The target is elongation factor P from Erythrobacteraceae, possibly a single domain of it: MAMLYIAGMTVRAFASILALCASFLPSASPVAAHDIGVVPQGRYQCALPGDAEGRAYVAMPDLSFRISSASRYSHVSGKGIYLFEGDTLVFTRGPLKDMRLRRIPGGLFQQVKSDGTLGRVRCNRIAR

The starting design is a helical minibinder of 81 residues: QSEEEQEEDRKDAEEALKLQKYILEKYGLEDVFEEIEEAVKNKDAERLKELADEVRRKAGPDGQNLYNIMQIILEYVEKNQ

Computed backbone of the complex, before any changes:
């Protein structure tokens, strides 16, 4: 497959631009991005977790949701649609529209903030 | 069915179409999406049923999930024929 062709043709002095891109090595990981999954059915509670440093657990019921089918969710304020691609859960319609979560080990979902960094909020299934 | 419920159903179907387009393009199945769009325009529920099965067959392990998203579109078309 043709790789993205960079700059050997557009950077007259610096074939090294291609070499600098070597630190960004494409890998087999893109195949996983095509996996459209189902979030396990059940109720999910979202919260700021507590820790050993004394931070208190803080429930966030306004972010909590129920997964009802392969593409649908419900929330206290209404119903919506989600997409679960690879490890990324995005709410695409409904009260939680544009909320992003990342699947992490232990059956948990971690907040992804609008700038793409991970936030503190975690959601876990508390009932089937 | 209230007017508000009809509008929400329409928006759900529009989102389901956007998701189908996004996903089918990743599988190289743009031509199938064009057929889905035409069937929706024509309110052709029977064609949509055929296309849902085609999507299920062609998208490998993810086919069942794509089929399920398609059911949102199909339900809308059947309700509004």
């Amino acid at each position: 497959m043709a790789m993205l062709y960079i700059a050997g043709m557009t950077v007259r002095a610096f074939a090294s631009i291609l070499a600098l891109c070597a630190s960004f090595l494409p890998s087999a990981s893109p195949v996983a991005a095509h996996d459209i999954g189902v979030v396990p059915q059940g109720r999910y509670q979202c919260a700021l977790p507590g820790d050993a440093e004394g931070r208190a657990y803080v429930a966030m019921p306004d972010l909590s949701f129920r997964i009802s089918s392969a593409s649908r969710y419900s929330h206290v304020s209404g119903k919506g649609i989600y997409l679960f691609e690879g490890d990324t859960l995005v709410f695409t319609r409904g009260p939680l529209k544009d909320m992003r979560l990342r699947r992490i080990p232990g059956g948990l979902f971690q907040q992804v903030k609008s700038d793409g960094t991970l936030g503190r909020v975690r959601c876990n299934r508390i009932a089937r | 069915q209230s007017e508000e419920e009809q509008e929400e159903d329409r928006k759900d179907a529009e989102e389901a179409l956007k998701l189908q387009k996004y996903i089918l393009e990743k599988y190289g199945l743009e031509d199938v999406f064009e057929e889905i769009e035409e069937a929706v325009k024509n309110k052709d529920a029977e064609r949509l049923k055929e296309l849902a099965d085609e999507v299920r067959r062609k998208a490998g392990p993810d086919g069942q999930n794509l089929y399920n998203i398609m059911q949102i579109i199909l339900e809308y078309v059947e309700k509004n024929q």

The site centres on target strands carrying hydrophobic I81 and L83, bordered by basic R72 and R93, polar T92 and acidic E85. Binder helix 1 lies across these residues, while helix 4 meets target R72, I81, A70 and the stretch around I36. All structures and binding effects here are computed rather than measured, and may be mistaken.

The first candidate, E15F+I72S, is predicted to impair recognition of the target severely. Binder E15 hydrogen-bonds to target T92, and binder I72 rests against target R72 and I81. Phenylalanine cannot make that bond and serine offers little hydrophobic surface, which may explain why no reliable binding mode emerges.

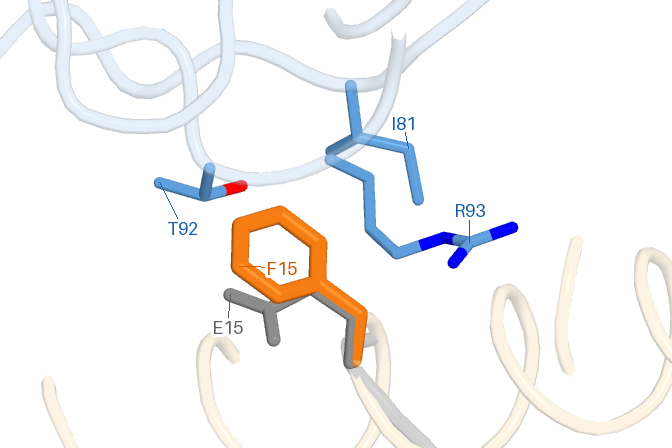
E15F is overlaid on the earlier pose near target I81, T92 and R93, with the old side chain gray, the new one orange and target residues blue. Each close-up shows one of several predicted models, with close polar atoms joined by dashes; the discussion ignores those that don't recur across predictions.

For predicted binding, E8Q+K11H+I72F is very harmful. Binder E8 forms a salt bridge with target R93, which binder K11 also touches. The variant has no dependable placement, but neutral glutamine would forfeit the charge pair, and a rigid ring at binder position 72 might fit poorly beside target I81.

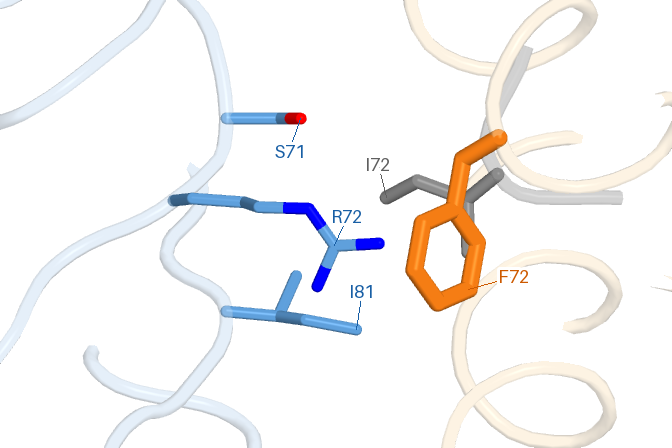
I72F is overlaid on the earlier pose near target S71, R72 and I81.

Against the starting design, L19F+K26L loses heavily on modelled affinity. Binder L19 originally touches target L83, and binder K26 touches target H34. The larger phenylalanine may crowd the strand surface, although the new complex is too uncertain to show this.

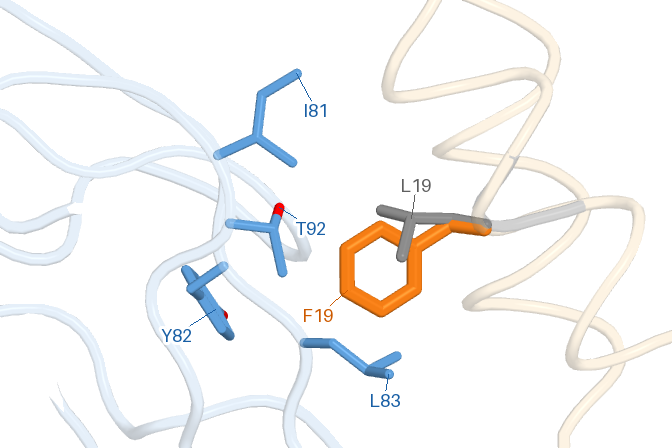
L19F is overlaid on the earlier pose near target I81, Y82, L83 and T92.

In the prediction, K26F+N65K looks like a far worse binder than the starting design. Binder N65 hydrogen-bonds to the backbone of target I36, a role that a long, charged lysine may fill badly. The contact of binder K26 with target H34 is also at stake, and neither replacement can be placed with confidence.

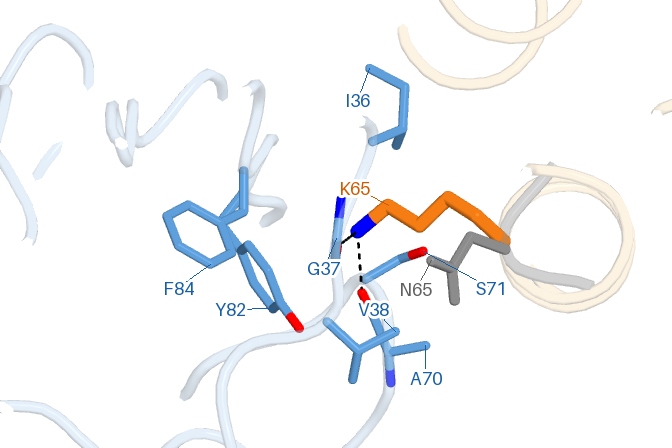
N65K is shown with target residues including I36, G37, A70 and F84.

K11E+N65Q greatly improves predicted binding. Binder K11 merely lay against target R93, whereas E11 adds a salt bridge. Binder Q65 bonds to the backbone of target F84 instead of I36, and the pose shifts. Binder K26 gains a salt bridge with target E85, while binder E8 loses its own with target R93. Either the charge match or the repositioned amide could be responsible, and both mutations carry forward in the best design so far.

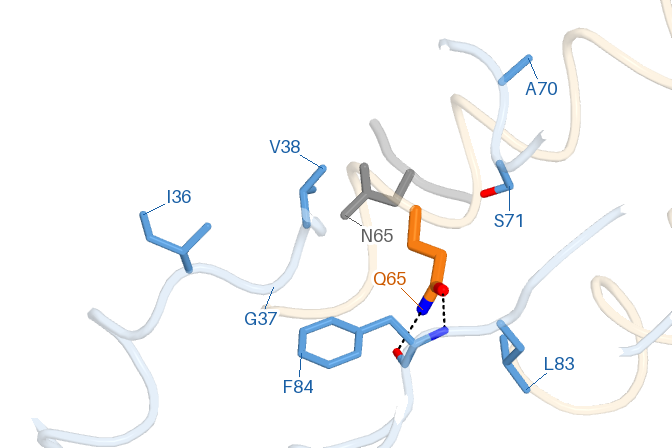
N65Q is shown with target residues including I36, G37, L83 and F84.

Next to the best design so far, Y22N+I23R+Q65F is expected to bind much worse. Binder Y22 and I23 cover target L83, with Y22 also hydrogen-bonding to target E85. No convincing arrangement is found, plausibly because polar replacements suit that leucine poorly and binder F65 cannot keep the side-chain bond to target F84.

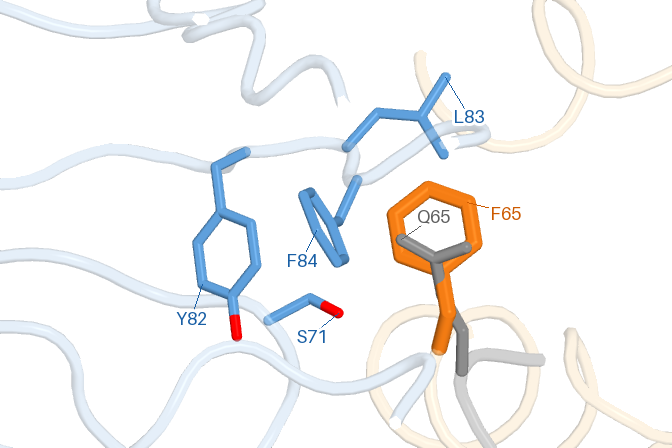
Q65F is overlaid on the earlier pose near target S71, Y82, L83 and F84.

According to the model, E8D+E15L+N68T sharply impairs recognition. Binder E8 now only grazes target R93, but binder E15 still bonds to target T92 and binder N68 touches target A70. The new contacts are unresolved, though leucine's inability to replace the glutamate's hydrogen bond is one possible cost.

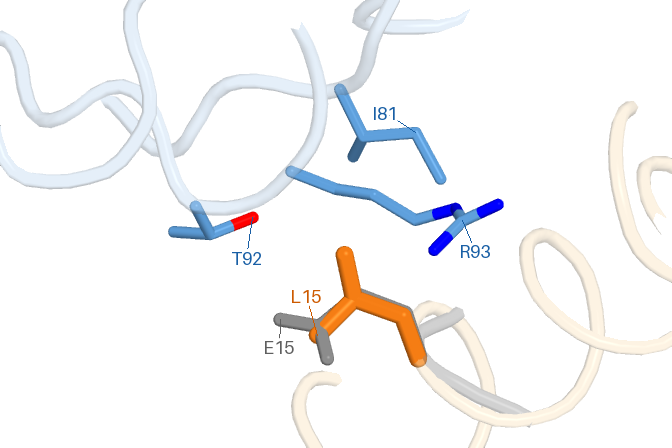
E15L is overlaid on the earlier pose near target I81, T92 and R93.

E8H+L19E+I72L is highly detrimental to computed binding. Binder L19 sits at the edge of target I81 and L83, where a carboxylate could lose water without finding a partner. Leucine also changes the branching of binder I72, which fits against target A70, R72 and I81. Without a trustworthy structure, neither effect can be confirmed.

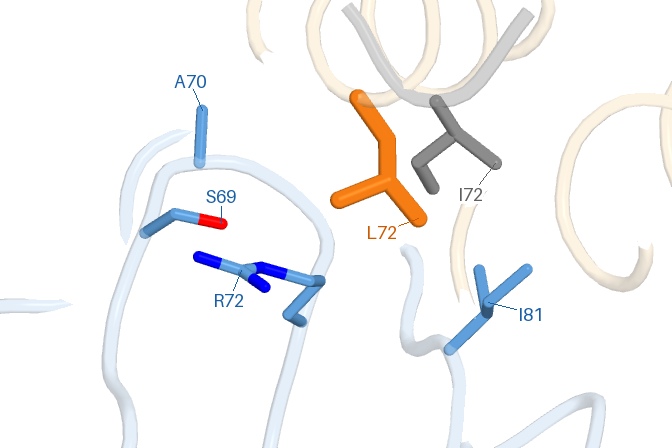
I72L is shown with target S69, A70, R72 and I81.

Against the best design so far, Q20V+Q65N+N68G wins on predicted affinity. Where binder Q65 bonded to the backbone of target F84, the restored N65 reaches the backbones of target A70, Y82 and F84, quite different partners from those it had at the start. Binder G68 trades side-chain contact with target A70 for a backbone hydrogen bond to target S71, suggesting that glycine allows a closer approach. Binder position 20 makes no lasting contact before or after. All three mutations are kept.

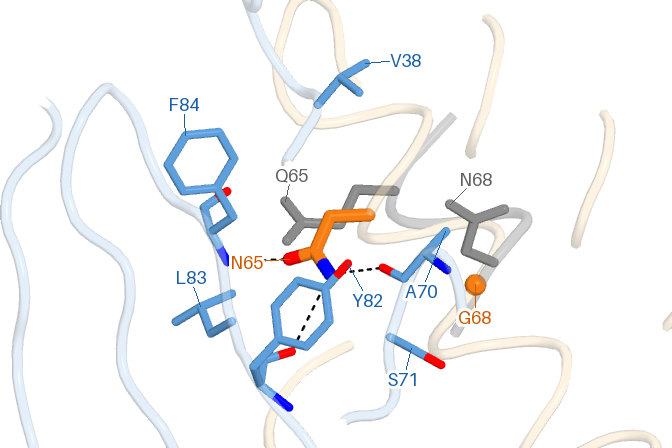
Q65N and N68G are shown with target residues including A70, S71, Y82 and F84.

As modelled, Y22L+I69Y+E75D looks like a much poorer binder than this new design. Binder Y69 keeps the isoleucine's contact with target S71, adds target I81 and bonds to the backbone of target Y82. However, binder L22 lets go of target L83 and E85, and the shorter D75 loses the salt bridge to target R72. These losses may outweigh the local gain.

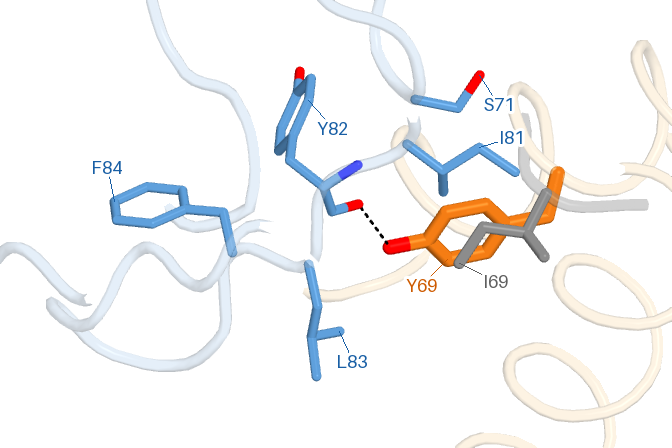
I69Y is shown with target S71, I81, Y82, L83 and F84.

E11K+L66G+I69H improves computed binding. Binder I69 touched target S71; H69 also meets target L83 and hydrogen-bonds to the backbone of target Y82. A compact, polar ring seems suited to this mix of hydrophobic surface and exposed backbone. Binder K11 gives up the salt bridge to target R93 but stays against it, and binder position 66 has no stable contact in either form. All three are carried forward, with their separate contributions unknown.

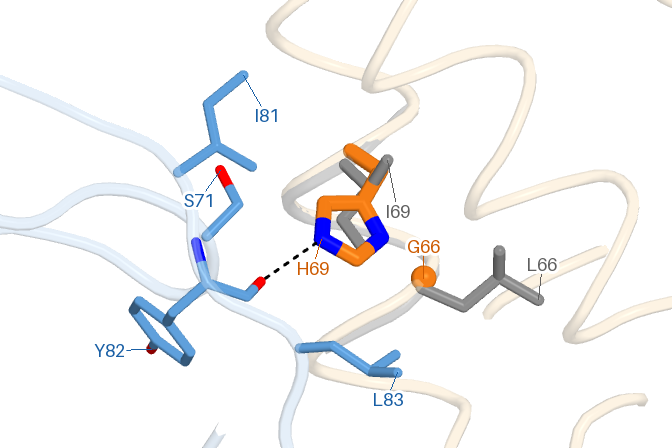
I69H and L66G are shown with target S71, I81, Y82 and L83.

Compared with that design, Y22E+N65D is predicted to bind far less well. Glutamate replaces binder Y22, the hydrogen-bond partner of target E85, with a like charge. Aspartate matches the size of binder N65 but cannot donate hydrogen bonds to backbone carbonyls. Either change could account for the lack of a well-defined complex.

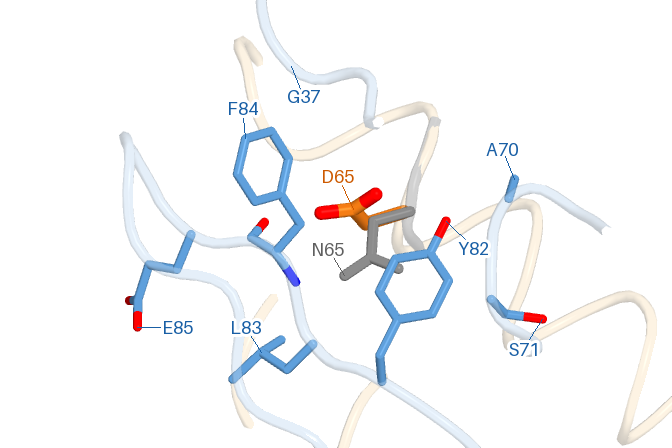
N65D is overlaid on the earlier pose near target residues including A70, Y82 and F84.

The model indicates that K11A+Y22L+E75K strongly impairs recognition. Binder A11 scarcely reaches target R93, and binder L22 retains only a glancing contact with target E85. Binder K75 loses the salt bridge to target R72, whose charge it now shares. Binder positions 22 and 75 have again changed together, so their costs cannot be separated.

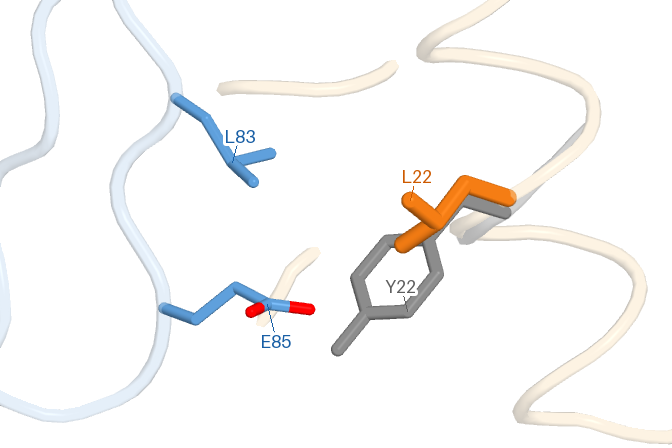
Y22L is shown with target L83 and E85.

For modelled binding, E15A+K26M is very damaging. Alanine cannot keep the bond from binder E15 to target T92, and methionine lacks the charge that pairs binder K26 with target E85. Removing both polar anchors from helix 1 may be why the variant finds no settled position.

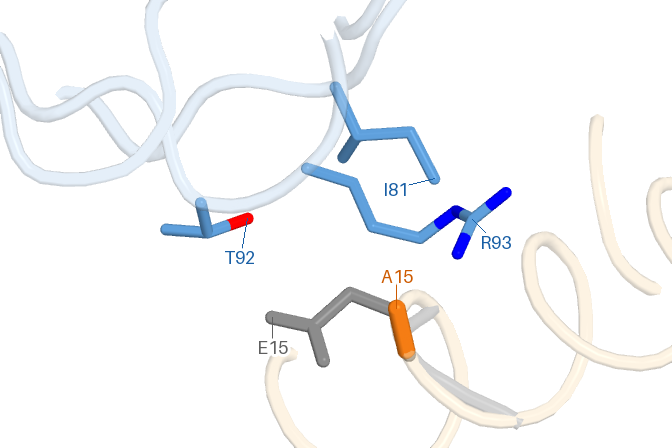
E15A is overlaid on the earlier pose near target I81, T92 and R93.

Against the best design so far, E15R+H69R+E75D loses by a wide margin on expected affinity. Its geometry is uncertain, but binder R15 would bring positive charge beside target R93. Arginine may also be too long to mimic binder H69 at the backbone of target Y82, and binder D75 too short to reach target R72.

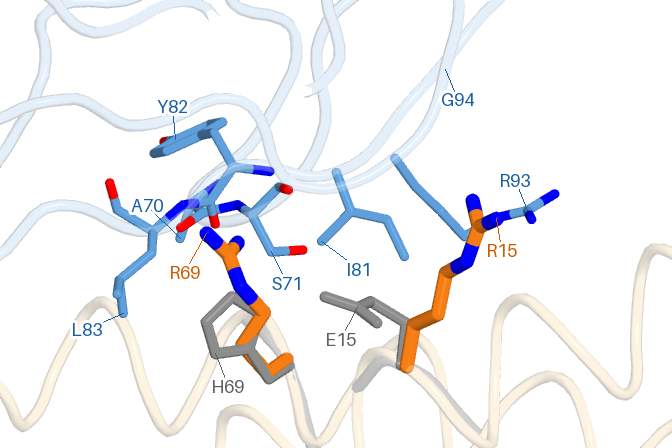
H69R and E15R are overlaid on the earlier pose near target residues including S71, I81, Y82 and R93.

L19F+D62S looks like a far weaker binder in the calculation. Binder L19 touched target T92, and F19 adds target I81 and L83. Binder D62 made little contact, whereas S62 bonds to the backbone of target I36. Meanwhile, binder D12 loses its salt bridge to target R72, and binder E15 and Y22 slip off target I81 and L83, respectively. The new contacts appear to displace more valuable ones.

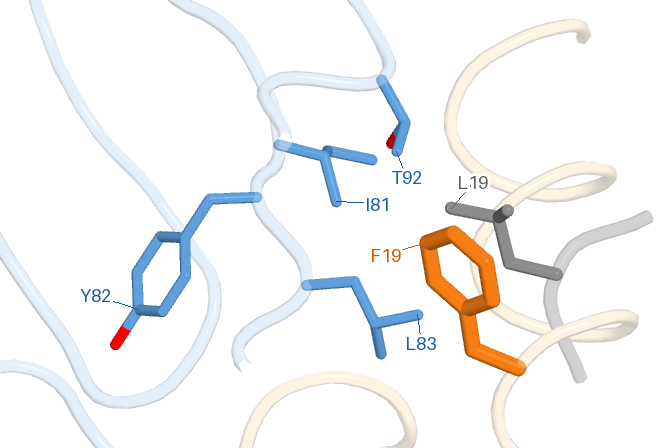
L19F is shown with target I81, Y82, L83 and T92.

E8K+P61A greatly weakens predicted binding. In the best design so far, binder E8 again pairs with target R93, which lysine would tend to repel. Binder P61 only brushes target G37 but may shape the loop before helix 4. No credible complex is available to distinguish these explanations.

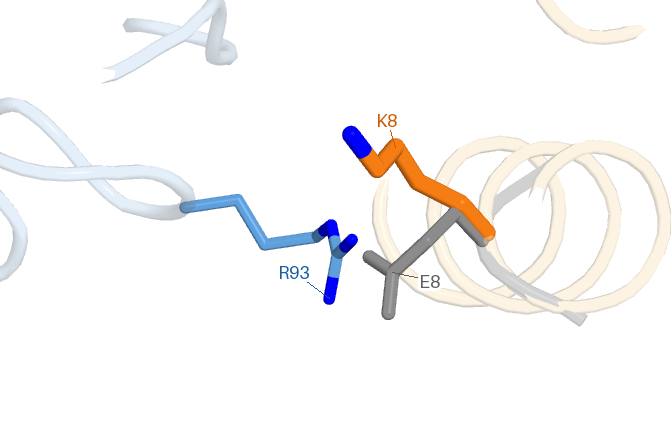
E8K is overlaid on the earlier pose near target R93.

Next to the best design so far, E8K+L19R is computed to bind much worse. The same charge reversal now accompanies an arginine where binder L19 touched target T92. The resulting contacts are unclear, but added positive charge probably suits neither target R93 nor the neighbouring hydrophobic patch.

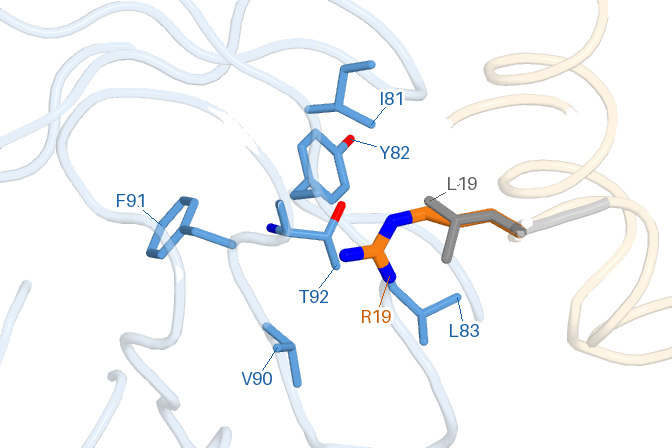
L19R is overlaid on the earlier pose near target residues including I81, L83 and T92.

The best design overall differs from the start by Q20V+L66G+N68G+I69H and is predicted to bind far better: QSEEEQEEDRKDAEEALKLVKYILEKYGLEDVFEEIEEAVKNKDAERLKELADEVRRKAGPDGQNGYGHMQIILEYVEKNQ

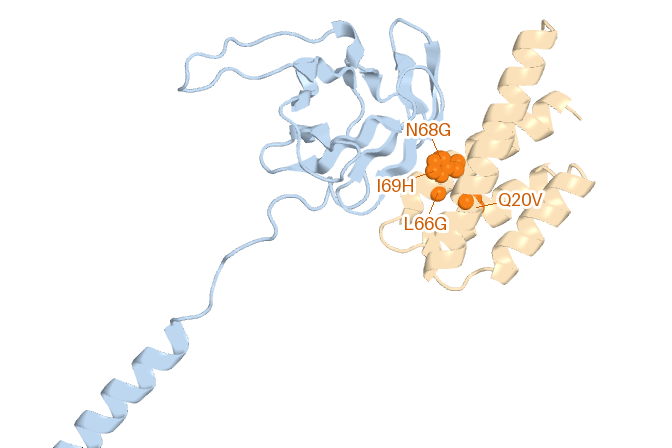
The final complex is shown with the target pale blue, the binder pale orange and side chains that differ from the start as orange spheres.

For this target, the predictions favor a binder that pairs with the charges around the site: acidic E8, D12 and E75 facing target R93 and R72, and basic K26 facing target E85. Binder position 11 accepts either lysine or glutamate. Between these charges, they favor binder E15 bonding to target T92, binder Y22 spanning target L83 and E85, and aliphatic side chains at binder positions 19, 23 and 72. On helix 4, the preferred combination is an amide at 65 and histidine at 69, both bonding to target backbone, with glycine at 68 beside target S71.

The predictions disfavor positive charge at binder positions 8, 15 and 75, aromatic or charged residues at 19 and 65, and replacement of E15 or Y22. Because every candidate combines mutations, these preferences are inferences about single positions, and any added contact has to be weighed against those it displaces.